# Reading an antibody interface on a Streptomyces carrier domain

How can an antibody cover exposed hydrophobic side chains when acidic ones lie all around them? Burying nonpolar surface is favorable, but a carboxylate stripped of water needs a new partner. A carrier domain-containing protein from Streptomyces posed this problem for an antibody Fv. Nothing was measured in a laboratory: the structures were predicted, and every effect was judged by a computed score.

Target: MSDKDLGLDDLVQLVAEVIGGASVTADDNFFDLGGDSLHAAQLALLLDERWDQSVDVMVILTADSIREMYTEIVEGRADSFTPALN

Starting Fv: VH: QVQLLESGGKLVKPGGSLRLSCAASGFTFSDSFMIWIRQAPGKGLEWISYIDKNGRKKIYADSLMGRFTISRDNAKNSLYLQMNSLRTEDTAVYYCARRNWTLDEETNTLVLFDHWGQGTLVTVSS VL: DIVMTQSPLSLPVTPGEPASISCRSSQSPLESRGKIFVEWYLQKPGQSPQLLIYLNSKRASGVPDRFSGSGSGTDFTLKISRVEAEDAGVYYCMQPKGYIMTFGGGTKVEIK

Modelled complex:
């Protein structure tokens, strides 16, 4: 069990911290907020350092919204091995 | 130099199981996201699976219908694909691959380095 | 789901002549404003695929400058300004989205 689980509001706050904006919502697009490749690399680093989330930068760069980014970050994650078997 | 070498491809009957291996060298394997891509004979490339650096995050193409499991052993620099309930349409060359995005700080741009193994042939036939 | 549609399926080319390969995406990669995540790969006969172009227009390391990529919206093009015998093979476009890679169906370039 990780120390804490990443929530959507946590991700929104991280994006706001990285880009430096005060009015970030889950439905915003990363690049519309002024995000760039450097910001995406910084966000991936913070997700790894603070949340133990190993996130491919392409997930950040290709998401239509922060909500979609969050869904892709948490979808398929398992704290234990749960493969589809049969 | 970076090397990826797949092994384990062979002829299996429909309904059978097979485990593929990919041996990695020439880079820090535990720092890399890894993928499997397949190519049916005479057909195009199909992405099938993705695994993060520590093996916690695993993503699969919907076309696999839960029949395959990606895994890794970072102590052995090895990537695996467990294939179950094999079907004739799973006949393909299976490639492991590494995609590495780095930030070039001088130009503030992303640079992509990718590497593919040589592939291993899986044939599913009665 | 993203669909990448390539044309032509087969392209015979005389050595020294230009070649042009088209790729159309069902979902624009330019959604990220100012970044175009389109890649081009070459699979030479009997070999694994190799990256030629990424970010729509950037050549991968070691790729000759006769290869160029361009396009916008949903329409993308790989051009070879002067085809050489070593350029024979199957070319694939690819669009990444999240963790997923979507390849086009391929264009076979044959040297006449």
């Amino acid at each position: 069990m990780s120390d804490k689980d990443l929530g959507l509001d946590d991700l929104v706050q991280l994006v706001a911290e990285v880009i430096g904006g005060a009015s970030v919502t889950a439905d915003d697009n990363f690049f519309d907020l002024g995000g760039d490749s450097l910001h995406a690399a910084q966000l991936a680093l913070l997700l790894d350092e603070r949340w133990d989330q190993s996130v491919d930068v392409m997930v950040i760069l290709t998401a239509d919204s922060i909500r979609e980014m969050y869904t892709e970050i948490v979808e398929g994650r398992a704290d234990s091995f749960t493969p589809a078997l049969n | 130099q970076v090397q990826l070498l797949e092994s384990g491809g062979k002829l299996v009957k429909p309904g059978g199981s097979l485990r593929l291996s990919c041996a990695a060298s020439g880079f820090t394997f535990s720092d890399s996201f890894m993928i499997w891509i397949r190519q049916a004979p005479g057909k195009g490339l199909e992405w099938i699976s993705y695994i993060d650096k520590n093996g916690r995050k695993k993503i699969y193409a919907d076309s696999l219908m839960g029949r395959f499991t990606i895994s890794r052993d970072n102590a052995k620099n090895s990537l695996y694909l467990q294939m179950n309930s094999l079907r004739t349409e799973d006949t393909a060359v299976y490639y492991c691959a590494r995609r590495n995005w780095t930030l070039d700080e001088e130009t503030n741009t992303l640079v992509l380095f990718d590497h593919w193994g040589q592939g291993t042939l899986v044939t599913v036939s009665s | 789901d993203i669909v990448m549609t390539q044309s032509p399926l087969s392209l015979p080319v005389t050595p020294g002549e230009p070649a042009s390969i088209s790729c159309r995406s069902s979902q624009s990669p330019l959604e990220s404003r100012g970044k175009i995540f389109v890649e081009w790969y070459l699979q030479k006969p009997g070999q694994s695929p190799q990256l030629l172009i990424y970010l729509n227009s950037k050549r991968a390391s070691g790729v000759p400058d006769r290869f160029s990529g361009s396009g916008s919206g949903t329409d993308f093009t790989l051009k070879i300004s002067r085809v050489e015998a070593e350029d024979a093979g199957v070319y694939y476009c690819m669009q990444p989205k999240g963790y997923i890679m979507t390849f086009g169906g391929g264009t076979k370039v044959e040297i006449k």

Residues are numbered sequentially along each chain, not by an antibody convention. Each design was compared with its parent, the best design up to that point.

## The hydrophobic patch

Heavy-chain L103I made no appreciable difference to the score. In CDR-H3, leucine had rested against target L38, whereas isoleucine lay against neighboring S37. The isomers apparently offered comparable packing, and the starting design remained the parent.

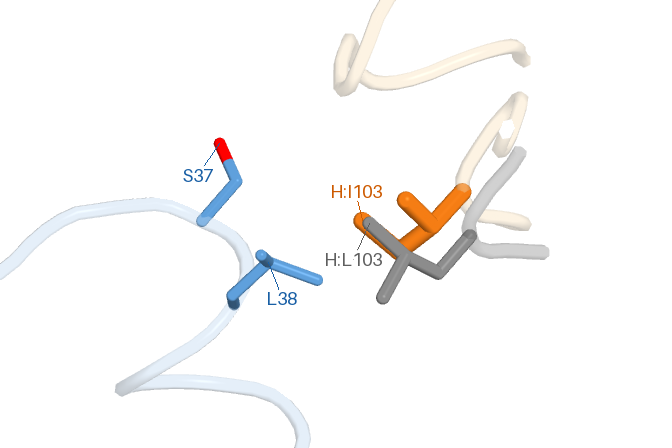
Heavy-chain L103I beside target S37 and L38, with the old side chain gray, the new one orange and target residues blue. Here and below, any dashes link polar atoms that lie close in one sampled model; some don't hold up in repeat predictions, and the text doesn't count them.

Light-chain F37L was a far poorer predicted binder. The CDR-L1 phenylalanine had spanned target M58, L61 and T62, but leucine reached only L61. Two heavy-chain hydrogen bonds to the target backbone also disappeared. Hydrophobicity alone seemed insufficient here, with the breadth of the ring probably needed, so phenylalanine stayed.

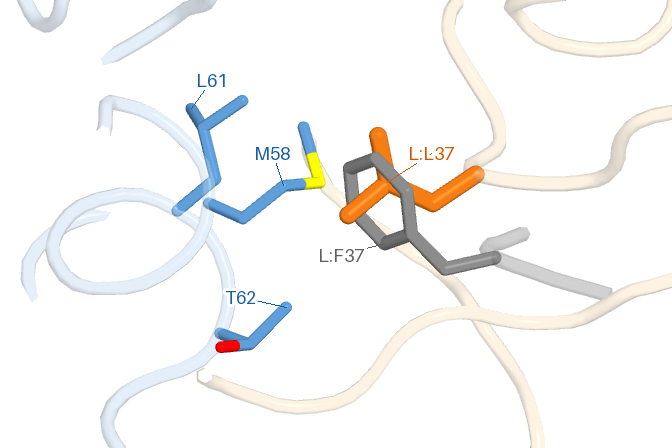
Light-chain F37L with target M58, L61 and T62.

## The rim and the CDR-H3 loop

Heavy-chain R56Y + light-chain K97L was far inferior by the score and was dropped. In the parent, the CDR-H2 arginine had formed a salt bridge with target D52 and a backbone hydrogen bond with A78, although it sat near the like-charged R77. The CDR-L3 lysine had paired with target D64 and E68 and hydrogen-bonded to the backbone of T62. The variant could not be placed reliably. Removing two positive charges from acidic surroundings was a plausible cause, but their effects were inseparable.

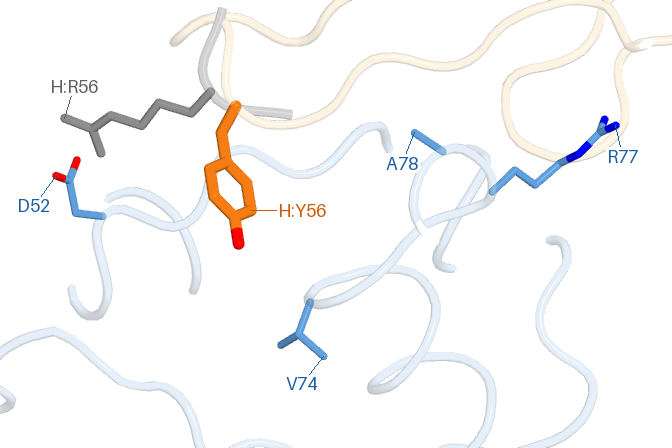
Heavy-chain R56Y with target D52, V74, R77 and A78.

Heavy-chain K57M + light-chain S32F also gave a much poorer predicted binder, with no trustworthy bound structure, and the parent stood. The CDR-H2 lysine had hydrogen-bonded to the backbone of target E72, I73 and E75, at a helix end where exposed carbonyls suit an ammonium group. Methionine could not supply such bonds. The CDR-L1 serine had lain against target F31, where a ring might have caused crowding. Either mutation could have been responsible.

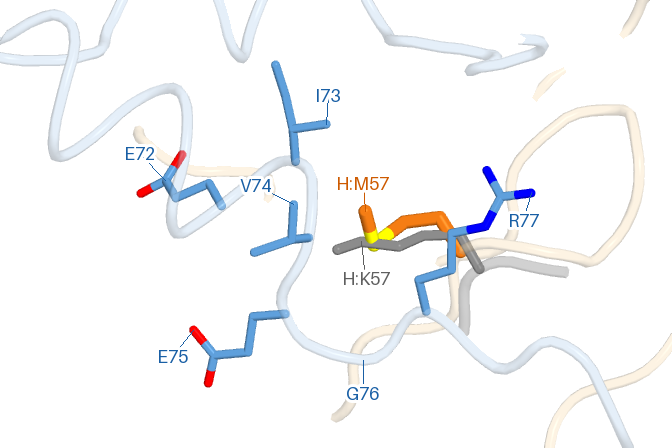
Heavy-chain K57M, laid onto the parent's pose, with target residues E72 through R77.

Heavy-chain T107E produced a better predicted binder and became the parent. Neither threonine nor glutamate kept a consistent contact with the target from this CDR-H3 position. Nearby, heavy-chain N108 gained a hydrogen bond to the backbone of target L38 and heavy-chain L110 met target V57, while heavy-chain Y50 lost its bond to target D56. The benefit may have come indirectly, through the shape of the loop.

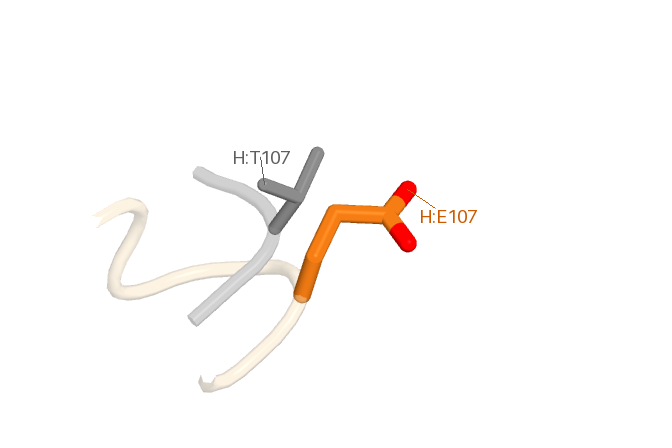
Heavy-chain T107E, with no target residue close enough to be drawn.

Heavy-chain D52I + L103M was inferior by the score and was not kept. Position 52, in CDR-H2, only grazed target S54 with either side chain, and methionine at 103 covered target S37 and L38 as leucine did in this parent. Elsewhere, heavy-chain Y50 recovered its bond to target D56, but heavy-chain N108 lost bonds to target D36 and L38, and heavy-chain K57 lost one to target I73. Contacts at the mutated positions did not explain the decline.

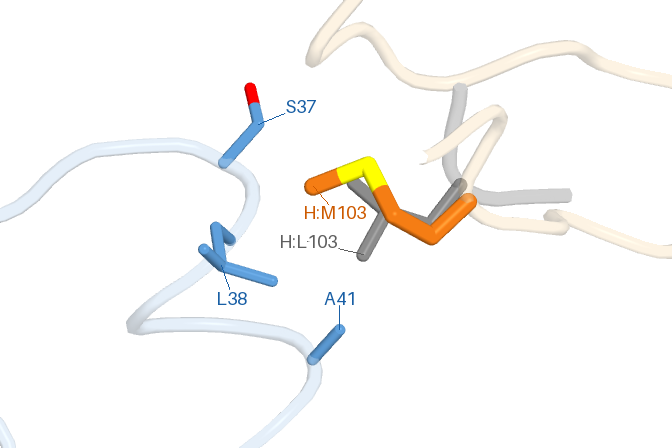
Heavy-chain L103M with target S37, L38 and A41.

With light-chain S32Y + K97N, predicted binding fell sharply, and the parent was retained. Tyrosine kept the serine's contact with target F31, added L61 and hydrogen-bonded to the backbone of S37. Asparagine, shorter than lysine and neutral, gave up the links to target T62, D64 and E68. The Fv also moved, separating light-chain F37 from target L61. New contacts at one position evidently did not guarantee a better interface, though neither mutation could be blamed alone.

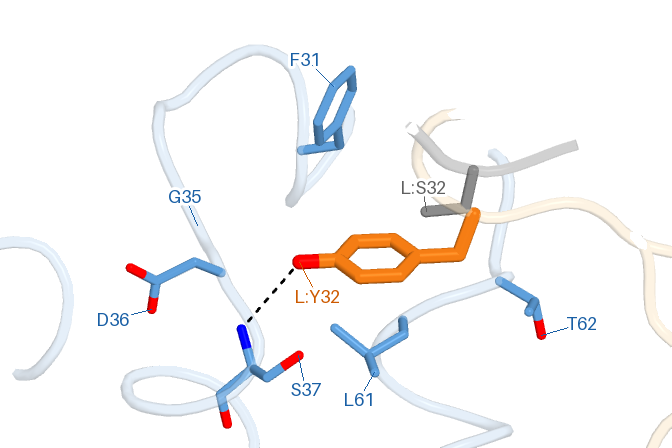
Light-chain S32Y near target F31, S37 and L61, with the parent laid onto the new pose.

## The central stretch and its flanks

Light-chain P96F was superior by the score and was carried forward. The CDR-L3 proline had touched only target M58, while phenylalanine extended across D56, M58 and V59. As the Fv resettled, heavy-chain Y50 and W101 formed hydrogen bonds to target D56, and heavy-chain R99 formed a salt bridge with it. The ring probably filled spare room while the heavy chain satisfied the covered carboxylate, outweighing the loss of the heavy-chain N108 hydrogen bonds.

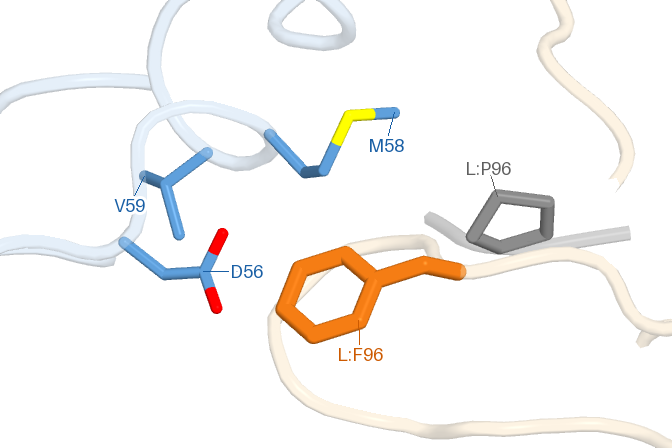
Light-chain P96F with target D56, M58 and V59.

Heavy-chain N54W made a much poorer predicted binder and was discarded. The CDR-H2 asparagine had only brushed target D52 and S54, and the variant's position on the target was uncertain. Such light contacts explained little; a bulky indole may have crowded this polar edge or disturbed the loop.

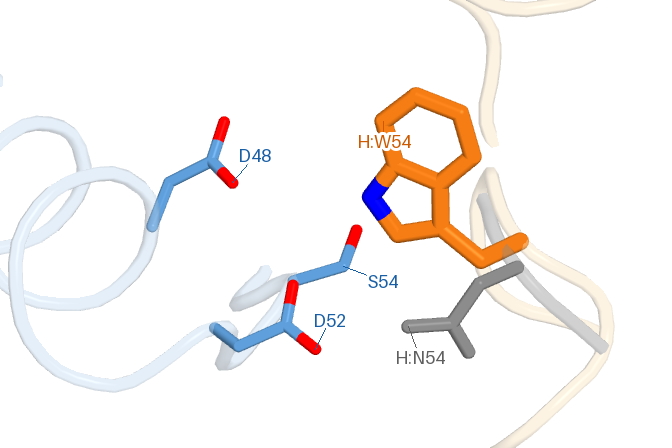
Heavy-chain N54W with target D48, D52 and S54.

Heavy-chain N108S + light-chain K35L scored far below the parent, which stayed in place. Serine lost the asparagine's contact with target L38, while leucine in CDR-L1 touched target F31 as lysine had. The Fv repositioned, bringing more of CDR-L1 against F31 but breaking the bonds from heavy-chain R99 and W101 to target D56, and from light-chain S32 to target D64. Extra packing apparently failed to repay the polar losses, whichever mutation caused them.

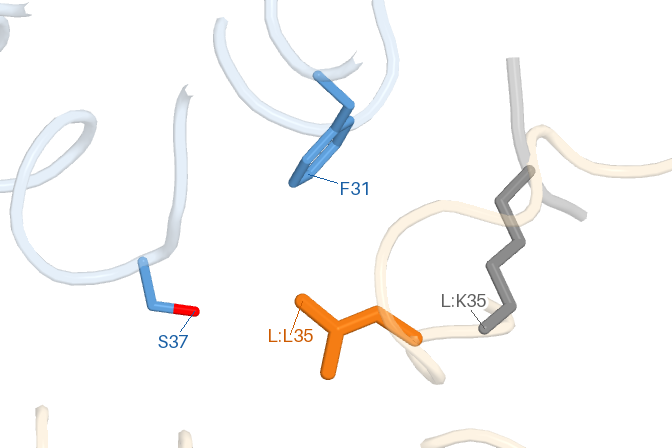
Light-chain K35L with target F31 and S37, with the parent laid onto the new pose.

For heavy-chain K53N, the result was again a far poorer predicted binder, and lysine was kept. This CDR-H2 side chain had lain against target S54, and the variant yielded no dependable complex. That modest contact hardly accounted for so large an effect, although losing positive charge near an acidic surface might have contributed.

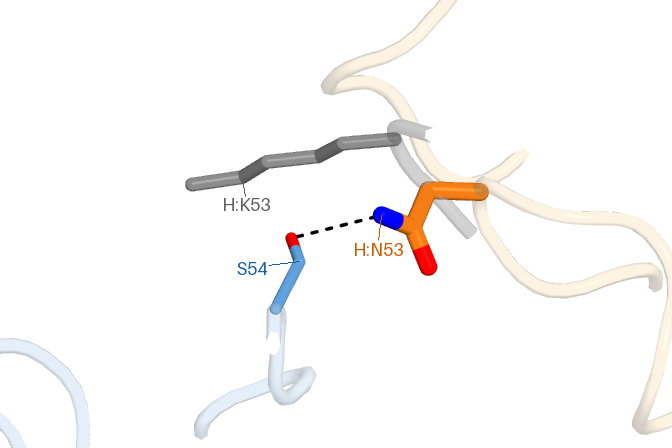
Heavy-chain K53N with target S54.

Heavy-chain K58D + light-chain G98A proved far inferior by the score and was set aside. The CDR-H2 lysine had skimmed target G76, R77 and A78, and the CDR-L3 glycine had just reached target E72. No convincing binding geometry emerged for the variant. Reversing a charge near an acidic target or restricting a flexible backbone could have mattered, but the contacts did not settle it.

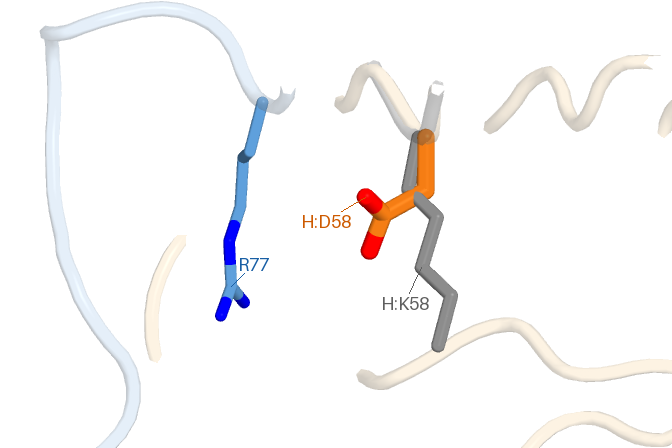
Heavy-chain K58D, laid onto the parent's pose, with target R77.

Heavy-chain F33E led to a much poorer predicted binder and was not adopted. The CDR-H1 phenylalanine had covered target S54, V55 and D56. Glutamate replaced that packing with a negative charge close to D56. In the altered pose, heavy-chain Y50 and W101 lost their bonds to target D56, and W101 left target M58, consistent with repulsion disrupting the center.

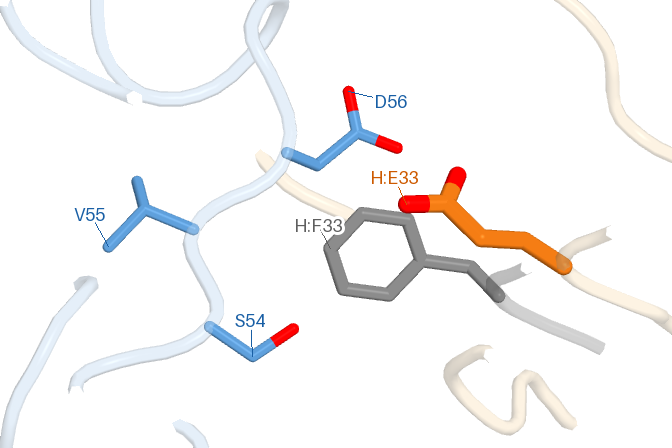
Heavy-chain F33E with target S54, V55 and D56.

Heavy-chain F33D was inferior too, though by less, and phenylalanine remained. Aspartate likewise put a carboxylate near target D56, and the Fv moved, breaking the heavy-chain Y50 bond to that residue. Both acids removed the ring and introduced like charge, so the two costs could not be told apart.

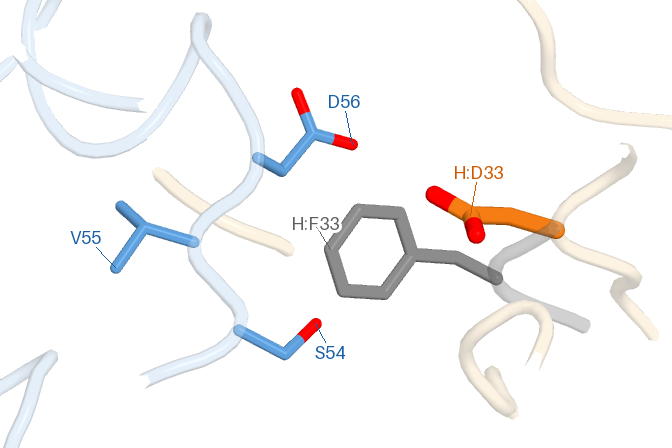
Heavy-chain F33D with target S54, V55 and D56.

## The light-chain loops and neighboring CDR-H3

Light-chain V38P + G98R was a better predicted binder and became the parent. Position 38, in CDR-L1, had no lasting target contact before or after. At 98, where glycine had scarcely reached target E72, arginine formed salt bridges with D64 and E68 and lay along E68 and E72. A long positive side chain suited this acidic cluster and offered a plausible explanation, but a contribution from proline could not be excluded.

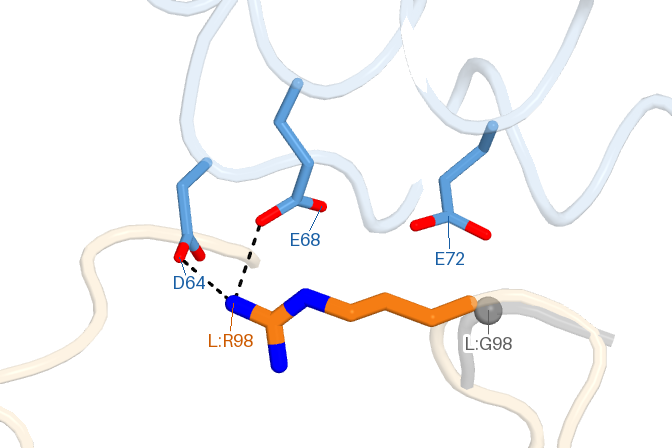
Light-chain G98R with target D64, E68 and E72.

Heavy-chain W101V + light-chain K97I was far inferior by the score and was rejected. Valine preserved the CDR-H3 tryptophan's contacts with target V57 and M58, but lacked the indole NH that had bonded to D56. Isoleucine touched target T62 without the lysine's backbone hydrogen bond or its salt bridges to D64 and E68. Both mutations removed polar partners from target acids, which probably cost more than the remaining packing supplied.

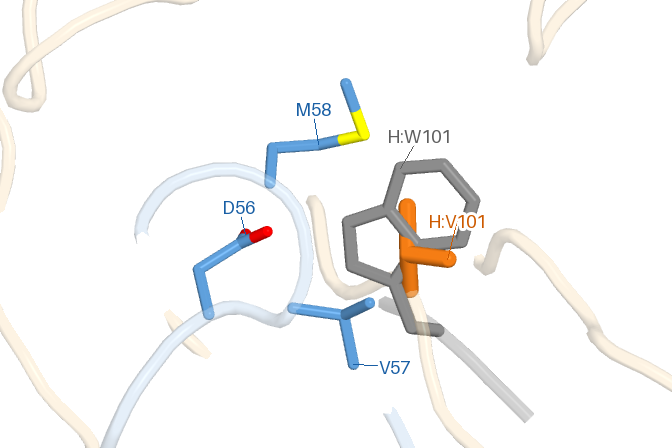
Heavy-chain W101V with target D56, V57 and M58.

## What this target wants

The best design carried heavy-chain T107E and light-chain V38P + P96F + G98R. It was a far better predicted binder than the start, with a confidently modelled interface.

Final Fv: VH: QVQLLESGGKLVKPGGSLRLSCAASGFTFSDSFMIWIRQAPGKGLEWISYIDKNGRKKIYADSLMGRFTISRDNAKNSLYLQMNSLRTEDTAVYYCARRNWTLDEEENTLVLFDHWGQGTLVTVSS VL: DIVMTQSPLSLPVTPGEPASISCRSSQSPLESRGKIFPEWYLQKPGQSPQLLIYLNSKRASGVPDRFSGSGSGTDFTLKISRVEAEDAGVYYCMQFKRYIMTFGGGTKVEIK

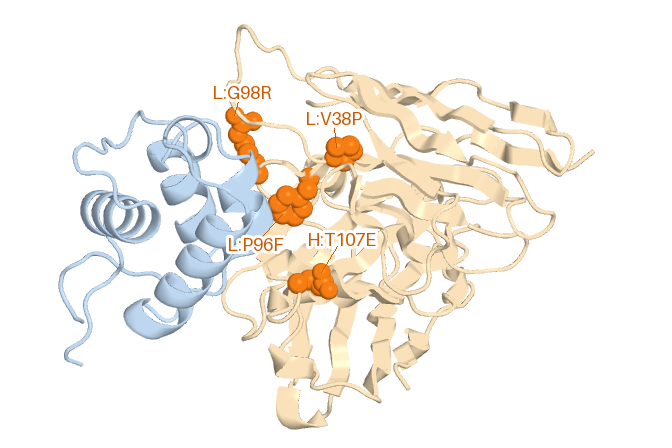
The final complex, with the target pale blue, the binder pale orange and side chains that differ from the start as orange spheres.

The predictions favored broad aromatic side chains over the target stretch from S54 to L61, especially phenylalanine at heavy-chain 33 and light-chain 37 and 96. Within that stretch, target D56 was met by hydrogen-bond donors and a positive charge from heavy-chain Y50, W101 and R99. Near target S37 and L38, heavy-chain 103 accepted leucine or isoleucine, and glutamate was favored at nearby heavy-chain 107 without direct contact.

Around this core, the favored designs presented long basic side chains: light-chain K97 and R98 toward target D64 and E68, heavy-chain R56 toward target D52 and D79, and heavy-chain K57 toward the backbone of target E72 and E75. Evidence for each came from paired mutations, so their individual weights remained uncertain.

The predictions argued against acids at heavy-chain 33, leucine in place of the ring at light-chain 37, tryptophan at heavy-chain 54 and asparagine at heavy-chain 53. More broadly, they disfavored trading away the polar partners of the target's acids for added hydrophobic surface.